Editing an antibody Fv against a DUF5071 domain-containing protein

This site on a DUF5071 domain-containing protein poses a problem of mixed chemistry. Tryptophans and aliphatic side chains lie among lysines, arginines and carboxylates, spread over helices and the loops between them. An antibody has to cover nonpolar surface here while leaving the neighboring polar groups either paired or in contact with water.

Every structure and effect described here is a prediction, and none rests on a binding measurement.

Target sequence: MDIKKLIPKHKDDQEVIAGLKKLSFEQLEPIIPELLVWLQDANWPIARPVADILKPFADRIVPEIIKILKTNDGEWKRRILMSLARSTTDPLLLNEIERIAKFPSRDEIEDEVNLEAIAILNGEYK

Starting Fv: VH: QVQLVQSGAEVKKPGASVKVSCKASGYGLIRLNIHWVRQAPGQGLEWMGYINMNKEKAKYNEKFKGKATMTSDTSASTAYMELSSLRSDDTAVYYCARTDVFDIGEFYWGQGTTVTVSS VL: DIVMTQSPSTLSASVGDRVTITCKASQSVYDYLAWYQQKPGKAPKLLISDASTLESGVPSRFSGSGSGTEFTLTISSLQPDDFATYFCQQSFGNPITFGQGTKLEIK

Folding the sequences together gives this model.
Amino acid sequence: MDIKKLIPKHKDDQEVIAGLKKLSFEQLEPIIPELLVWLQDANWPIARPVADILKPFADRIVPEIIKILKTNDGEWKRRILMSLARSTTDPLLLNEIERIAKFPSRDEIEDEVNLEAIAILNGEYK
Amino acid sequence: QVQLVQSGAEVKKPGASVKVSCKASGYGLIRLNIHWVRQAPGQGLEWMGYINMNKEKAKYNEKFKGKATMTSDTSASTAYMELSSLRSDDTAVYYCARTDVFDIGEFYWGQGTTVTVSS
Amino acid sequence: DIVMTQSPSTLSASVGDRVTITCKASQSVYDYLAWYQQKPGKAPKLLISDASTLESGVPSRFSGSGSGTEFTLTISSLQPDDFATYFCQQSFGNPITFGQGTKLEIK
């Protein structure tokens, strides 16, 4: 099966969601970066379905998550924390969340990424 | 691999405007940010801002807000940068450069567009 | 704005020399630092990303090091193709900023 055909092509591309839900992590792994792109805007109809697909595997994709947290896209960062990081036990991801809570960049303040990081560290989603 | 081709050189008078295009071709367009950087003759590099091609949303260097307008046409895989109220000190080479949305500092550059502003 | 200060501004060297260019940031940029090479009339070319990661296709004589506020580009044995202007660039803060450049000239 050509996994690349299951990469959403448009914000409304809900037809691929059923196929994605059937895949194991190992089958999803080559397209994880492309799936994460579709979390950039919560108003996109496929954002929540894609986030739900990725959530069980969040601590297995920490390198990709950290790459996003190091960008200047505060909206994307906030969605990533909300969708994928609220239950994390990964020490590297927790360290980056702590950095955001204590030393937020401008975009992280503007899009309230620091507030989400603080909530995670305070145990508000336990 | 994404390739960038910019529109040709422009000669303008003070007070005019100019719109430079940057056409992206290749795969990975959903992961594409297009940055604009200027280089005045004999000078260094000055970042102007970028547009996220998938969101069609720009972020600007404050220095260029009101002067530069960054837009895109996602169906044509093309980014645009427009400069208004041109002055002679706007004479420069204007580069577009791409980054992956995950890698905001890894620039791969177009060929540049020379804009000359003279009376 | 985060100011990136390169030194030296101009460097004269001979083929075979080891050269070092430094870049200092006005505040920590962590490892969000890249190095570019630019030849006259050409667009800049990426050499190093993330302070020390060599771009594919760039010769191994180029290396980058540093983190935080001090960074170094090293060319271990200069070749004729290496005479160019070199820029550092930080991407931690907004706006993205470049150093003023270091012109590497033949002695």
């Amino acid at each position: 099966m050509d996994i690349k055909k299951l990469i959403p092509k448009h914000k409304d591309d809900q037809e691929v969601i059923a196929g994605l839900k059937k895949l194991s992590f190992e089958q999803l792994e080559p397209i994880i970066p492309e799936l994460l792109v579709w979390l950039q805007d919560a108003n996109w109809p496929i954002a929540r379905p894609v986030a739900d697909i990725l959530k069980p595997f969040a601590d297995r994709i920490v390198p990709e998550i950290i790459k996003i947290l190091k960008t200047n896209d505060g909206e994307w960062k906030r969605r990533i924390l909300m969708s994928l990081a609220r239950s994390t036990t990964d020490p590297l991801l927790l360290n980056e969340i702590e950095r955001i809570a204590k030393f937020p960049s401008r975009d992280e303040i503007e899009d309230e990424v620091n507030l989400e990081a603080i909530a995670i560290l305070n145990g508000e989603y336990k | 691999q994404v390739q960038l081709v910019q529109s040709g050189a422009e000669v303008k008078k003070p007070g005019a405007s100019v719109k430079v295009s940057c056409k992206a071709s290749g795969y990975g367009l959903i992961r594409l940010n297009i940055h604009w950087v200027r280089q005045a003759p004999g000078q260094g590099l000055e970042w102007m801002g970028y547009i996220n091609m998938n969101k069609e949303k720009a972020k600007y260097n404050e220095k260029f807000k009101g002067k530069a307008t960054m837009t895109s046409d996602t169906s044509a895989s093309t980014a645009y940068m427009e400069l208004s109220s041109l002055r002679s000190d706007d004479t420069a080479v204007y580069y577009c450069a791409r980054t992956d949305v995950f890698d905001i500092g890894e620039f791969y550059w177009g060929q540049g567009t020379t804009v000359t502003v003279s009376s | 704005d985060i100011v990136m200060t390169q030194s030296p501004s101009t460097l004269s060297a001979s083929v075979g020399d080891r050269v070092t260019i430094t870049c200092k940031a006005s505040q920590s940029v962590y490892d969000y630092l890249a190095w570019y090479q630019q030849k006259p009339g050409k667009a800049p070319k990426l050499l190093i990303s993330d302070a020390s990661t060599l771009e594919s296709g760039v010769p191994s004589r180029f290396s980058g090091s540093g983190s935080g506020t001090e960074f170094t580009l090293t060319i271990s044995s200069l070749q004729p193709d290496d005479f160019a202007t070199y820029f550092c660039q930080q991407s931690f803060g907004n706006p993205i900023t470049f150093g003023q450049g270091t012109k590497l000239e033949i002695k």

Numbering is sequential along each chain. Binder residues are marked heavy or light, and each variant is compared with the current lead, meaning the best design up to that point.

In the starting model, the heavy chain makes most of the contacts. Its CDR-H1 lies against target E34, V37 and W38, CDR-H2 reaches target W44 and the acidic D73 and E75, and CDR-H3 sits around target I68 and W76. Light Y32 rests against target K70.

The first variant is light G93S, in CDR-L3, where the glycine has no stable contact with the target. Computed binding goes up sharply, and this becomes the current lead. The serine lies against target S105 and hydrogen bonds to the backbone of target R106. Elsewhere, light D1 pairs with target R106, light Y30 meets target R99 and heavy N52 bonds to target Q40, while heavy Y50 loses its bond to target N72 and heavy F102 leaves target L36. A small polar side chain probably both anchors and stiffens the loop, helping the light chain settle onto the target.

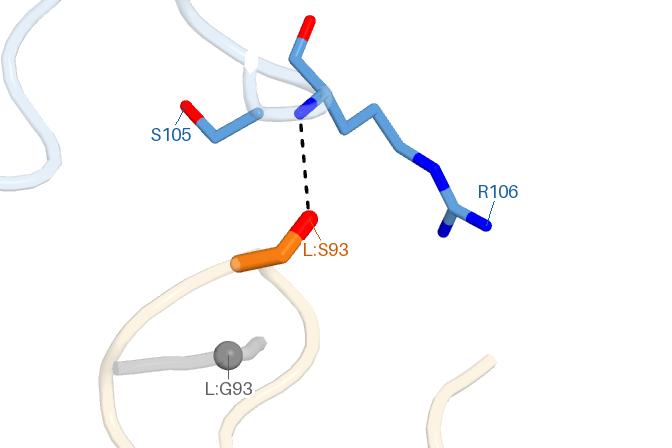
Light G93S beside target S105 and R106, with the old residue in gray, the new one in orange and the target residues in blue. Throughout, dashed lines are the polar contacts of just the one model drawn; a bond that most other predictions lack is treated as absent in the text.

Heavy N54L changes a CDR-H2 asparagine that lies against target W38. The modelled interaction stays about the same, and the edit is not kept. Leucine retains target W38 and also reaches target W44. A nonpolar side chain seems well matched to tryptophans, but the added contact brings no clear predicted benefit.

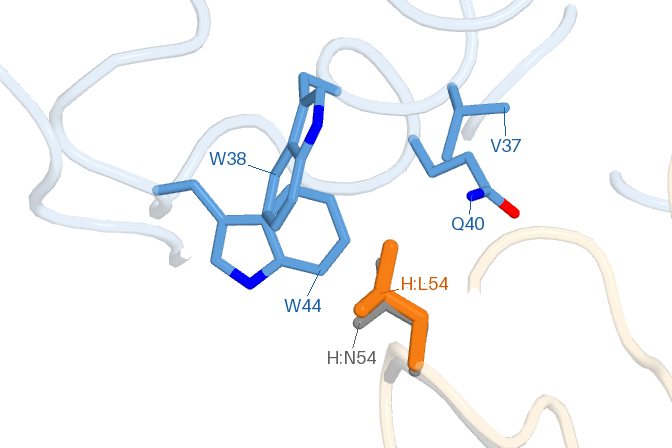
Heavy N54L with target V37, W38, Q40 and W44.

Heavy I30D puts an acid in CDR-H1, replacing an isoleucine that also touches target W38. This is predicted to be harmful, so the isoleucine stays. Aspartate finds no lasting partner, and the antibody shifts on the target. Heavy R31 picks up target W38 and Q40, and heavy N33 bonds to target D73, but other contacts go, including the salt bridge from heavy K55 to target D73. The likely trouble is that a carboxylate prefers water to the indole surface that isoleucine covers.

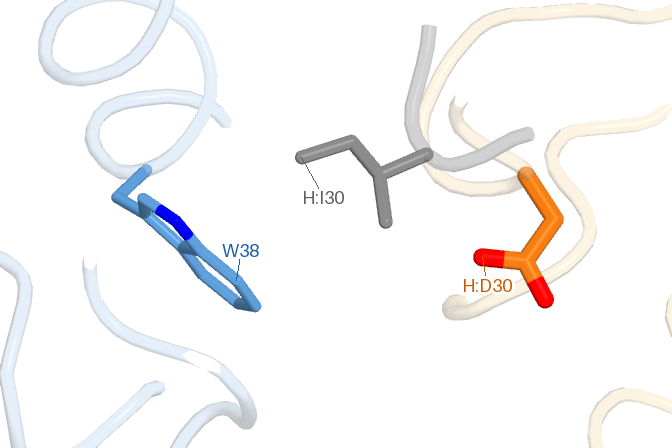
Heavy I30D next to target W38.

In CDR-H3, heavy F102N replaces a phenylalanine nestled among target P33, V37, K67, I68 and W76. The modelled interaction gets much weaker, and the current lead stands. Asparagine only grazes target K67, I68, T71 and W76, and heavy R31 trades its salt bridge with target E34 for a bond to the backbone of target P33. This pocket is largely nonpolar, so a short amide is probably both too small and too polar to stand in for the ring.

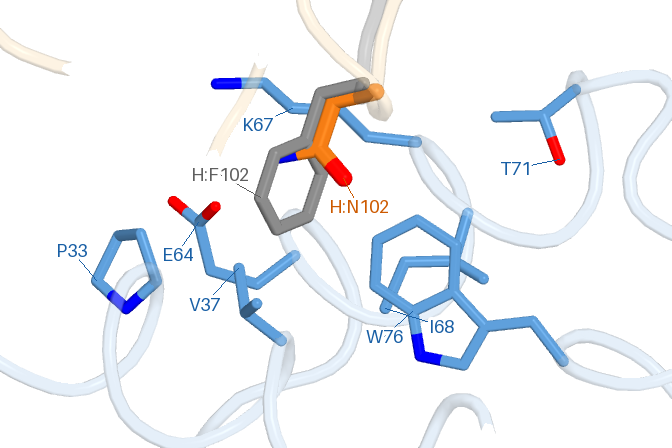
Heavy F102N among target P33, V37, K67, I68, T71 and W76.

Light Y32W enlarges the CDR-L1 aromatic that rests on target K70. Computed binding goes up, and the edit joins light G93S in the current lead. Tryptophan lies on the same lysine, so the identity of its partner does not explain the gain. One possibility is that the broader ring covers the hydrocarbon part of the lysine more completely.

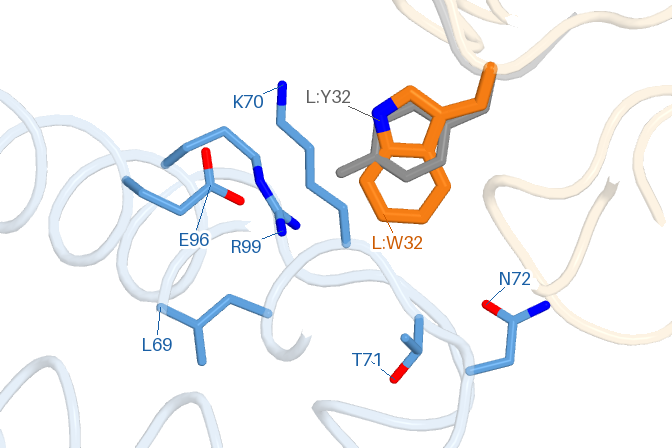
Light Y32W with target K70 and nearby L69, T71, N72 and R99.

Heavy K55L removes a charge from CDR-H2. The lysine lies along target Q40 and W44 and forms salt bridges with target D73 and E75. The variant is expected to be a weaker binder and is set aside. Leucine keeps the packing against target Q40 and W44 but cannot pair with the acids, which suggests that the positive tip contributes something that nonpolar contact alone does not replace.

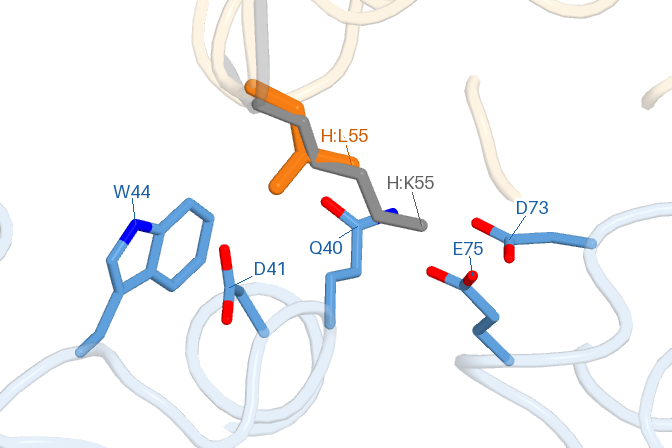
Heavy K55L with target Q40, D41, W44, D73 and E75.

Nearby, heavy N52Y puts a large aromatic in place of the asparagine that hydrogen bonds to target Q40. This is computed to be strongly unfavorable, and the asparagine is retained. Tyrosine does make contacts, touching target Q40 and D73 and bonding to the latter. Its neighbors lose theirs, however: heavy N54 comes off target W38, heavy K55 off target Q40, and heavy K59 off the backbone of target N72. The ring probably crowds a tight spot and displaces the rest of CDR-H2.

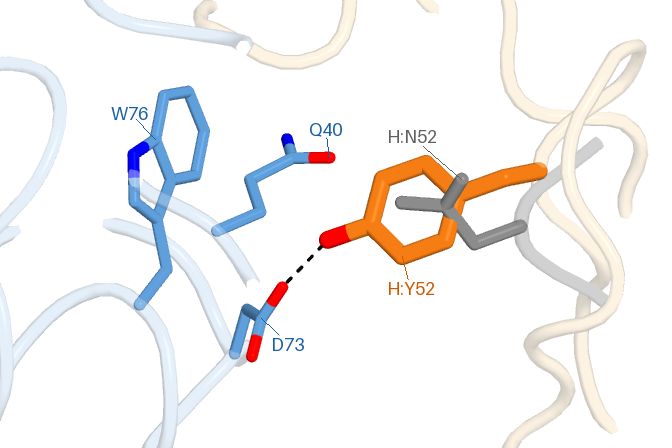
Heavy N52Y beside target Q40, D73 and W76.

Heavy D103I replaces the CDR-H3 aspartate that forms a salt bridge with target K67. Computed binding goes down, so the edit is dropped. Isoleucine makes no persistent contact, the adjacent heavy F102 also loses target K67, and heavy K59 loses its bond to the target N72 backbone. Besides supplying a complementary charge, the aspartate may hold the lysine where the phenylalanine can lean on it.

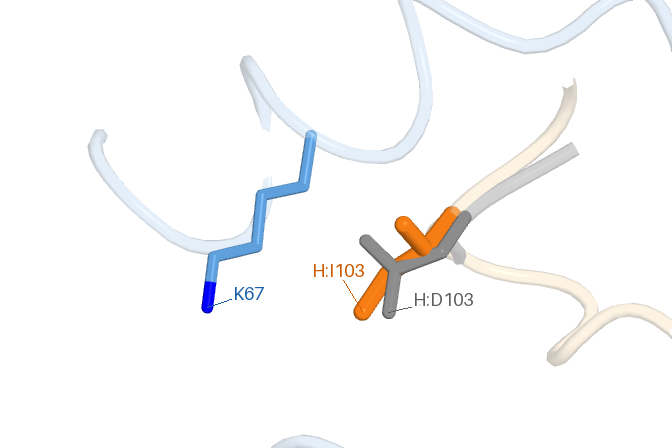
Heavy D103I near target K67.

Light P95L changes a CDR-L3 proline that only brushes target R106. The variant is expected to be a much weaker binder and is not carried forward. Leucine has no stable target contact. The salt bridges from light D1 to target R106 and from heavy K59 to target D111 disappear, as does the bond from heavy K59 to target N72. Losses on both chains suggest a structural role, with the proline's restricted backbone shaping the loop and positioning its surroundings.

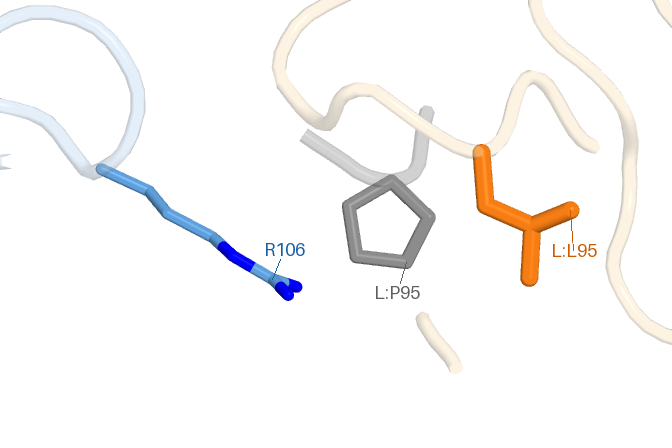
Light P95L near target R106.

Heavy N54L comes up again, now on the lead that carries light W32, with the asparagine still against target W38. Computed binding is essentially unchanged, and so is the current lead. As before, leucine spans target W38 and W44 without an evident advantage, perhaps because this extra contact buries little surface.

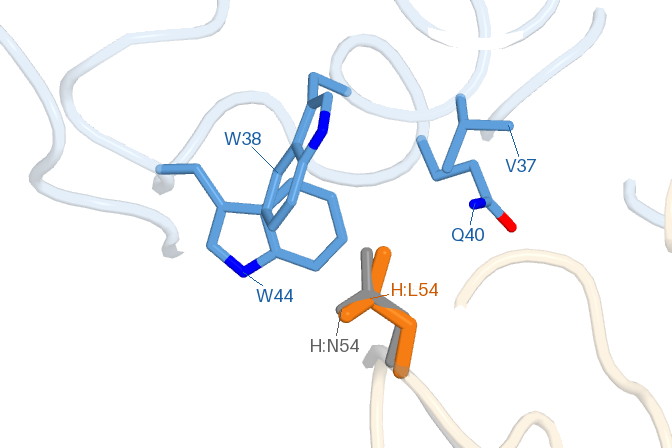
Heavy N54L in the light W32 background, with target V37, W38, Q40 and W44.

Light I96Y replaces a CDR-L3 isoleucine that scarcely reaches target N72. The modelled interaction gets stronger, and the current lead now carries light G93S, Y32W and I96Y. The tyrosine ring lies against target N72, and the residue hydrogen bonds to target D107. Light N94 gives up its contacts with target N72 and gains a backbone bond to target D107. Tyrosine probably suits this position because it is long enough to cross the gap and ends in a donor that an aspartate can accept.

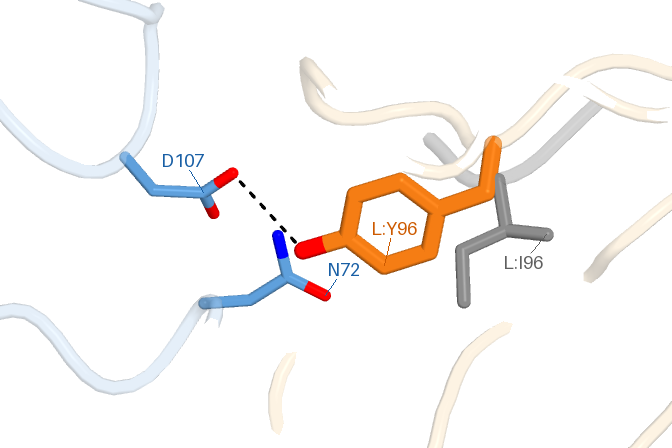
Light I96Y with target N72 and D107.

Back in CDR-H3, heavy I104P changes an isoleucine that sits against target T71 and N72. The edit is predicted to be harmless but no real improvement, and it is not adopted. Proline touches the same residues, while heavy N54 gains target W44 and heavy K59 pairs with target E110. Either nonpolar side chain appears adequate here, and the backbone seems to tolerate the proline ring.

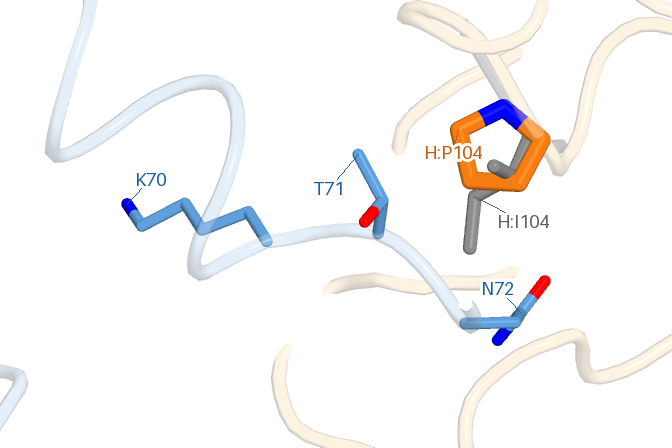
Heavy I104P beside target K70, T71 and N72.

Light P95D puts a negative charge in place of the proline that lightly touches target R106. Computed binding falls steeply, and the proline stays. Despite the nearby arginine, the aspartate forms no lasting target contact. Heavy N52 loses target Q40, heavy K59 loses target D111 and heavy F102 loses target V37, although some new heavy-chain packing appears. Since both a nonpolar and an acidic replacement fare badly, the loss of proline's backbone geometry is the simplest inference.

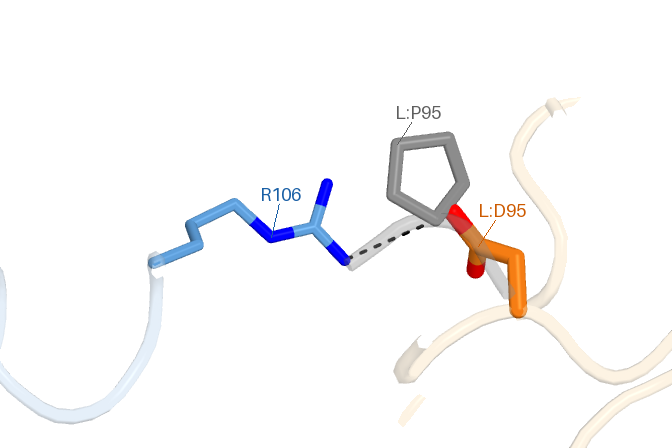
Light P95D near target R106.

Heavy F102G removes the whole side chain from the pocket formed by target P33, V37, K67, I68 and W76. This is predicted to be very harmful and is discarded. Glycine makes only glancing contact, heavy D103 loses its salt bridge with target K67, and light S93 loses its bond to target R106. New contacts, including a salt bridge from light D31 to target K70, do not compensate. Together with the asparagine variant, this suggests that the pocket needs filling.

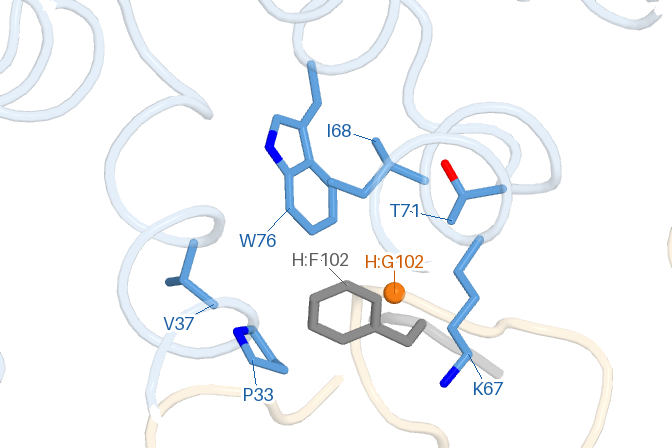
Heavy F102G among target P33, V37, K67, I68, T71 and W76.

Heavy N54F places an aromatic where the asparagine meets target W38. The modelled interaction is about as strong as before, so the current lead is retained. Phenylalanine touches target K11, W38 and W44, and heavy I30 gains contacts with target V37 and Q40, while heavy R31 loses its salt bridge to target E34. Asparagine, leucine and phenylalanine all fare similarly, so this looks like a tolerant position where more contact adds little.

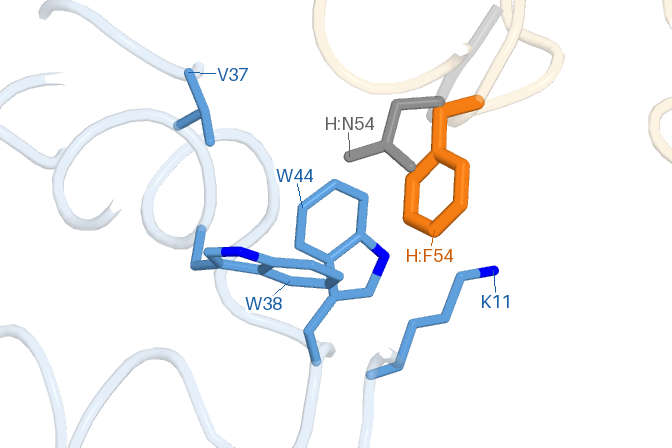
Heavy N54F with target K11, V37, W38 and W44.

Light W32D swaps an acid for the tryptophan, which in the current lead covers target K70 and T71. The change is computed to be unfavorable, and the tryptophan is kept. Aspartate neither pairs stably with the lysine nor finds another partner. The predicted order, tryptophan over both tyrosine and aspartate, suggests that from this position the lysine is better met with a broad ring than with a short opposite charge.

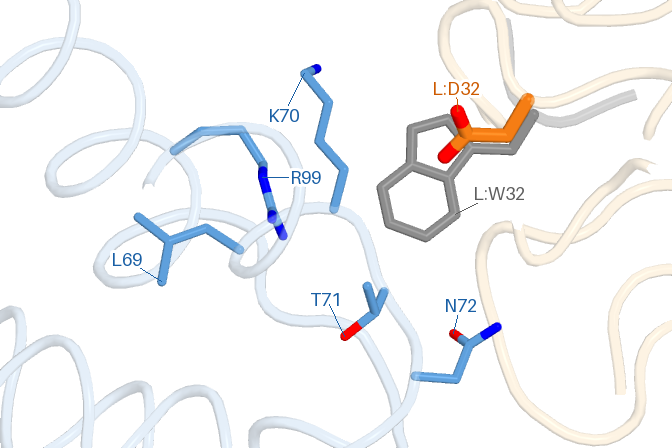
Light W32D with target L69, K70, T71, N72 and R99.

Light F92T shortens a CDR-L3 side chain that lies against target R99 and S105. Computed binding goes down by a wide margin, and the edit is rejected. Threonine has no steady hold on the target, and the salt bridges from light D1 to target R106 and from heavy K59 to target D111 are lost amid other rearrangements. The phenylalanine probably offers a flat surface to the arginine and helps seat CDR-L3, which a small branched residue cannot do.

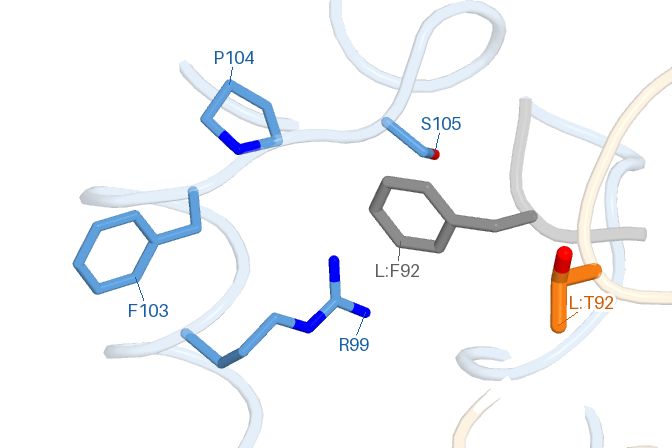
Light F92T with target R99, F103, P104 and S105.

The best design overall carries light G93S, Y32W and I96Y with an unchanged heavy chain. It is expected to be a much stronger binder than the starting Fv, and its interface is predicted with confidence.

Final Fv: VH: QVQLVQSGAEVKKPGASVKVSCKASGYGLIRLNIHWVRQAPGQGLEWMGYINMNKEKAKYNEKFKGKATMTSDTSASTAYMELSSLRSDDTAVYYCARTDVFDIGEFYWGQGTTVTVSS VL: DIVMTQSPSTLSASVGDRVTITCKASQSVYDWLAWYQQKPGKAPKLLISDASTLESGVPSRFSGSGSGTEFTLTISSLQPDDFATYFCQQSFSNPYTFGQGTKLEIK

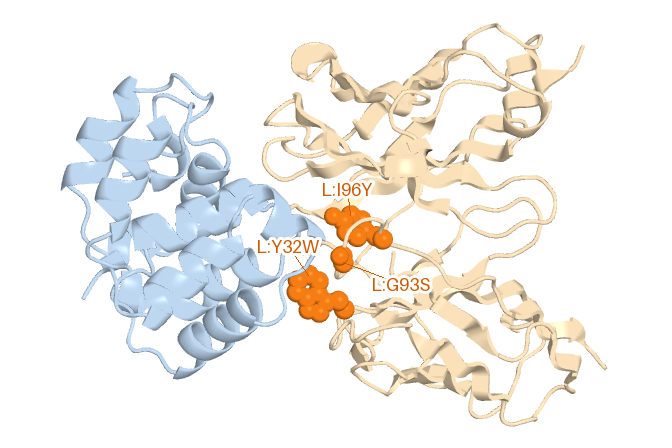
The whole final complex, with the target in pale blue, the binder in pale orange and the side chains from light G93S, Y32W and I96Y as orange spheres.

On the heavy chain, the predictions favor a large nonpolar anchor with well-placed charges around it. Heavy F102 fills the pocket between target P33, V37, K67, I68 and W76, and nonpolar heavy I30 covers target W38. A positive side chain at heavy 55 serves target D73 and E75, an acid at heavy 103 serves target K67, and a compact hydrogen bonding residue at heavy 52 meets target Q40. Heavy 54 and 104 accept the replacements tried, without a clear gain.

On the light chain, where all the predicted gains arise, the models favor a broad aromatic at 32 against target K70, phenylalanine at 92 against target R99 and S105, serine at 93 for the target R106 backbone, and tyrosine at 96 between target N72 and D107. They also favor keeping light P95, although it hardly contacts the target. They argue against shrinking the contacting aromatics, removing the paired charges at heavy 55 and 103, putting a bulky ring at heavy 52, and introducing aspartate at heavy 30, light 32 or light 95, even where a basic target residue lies close by.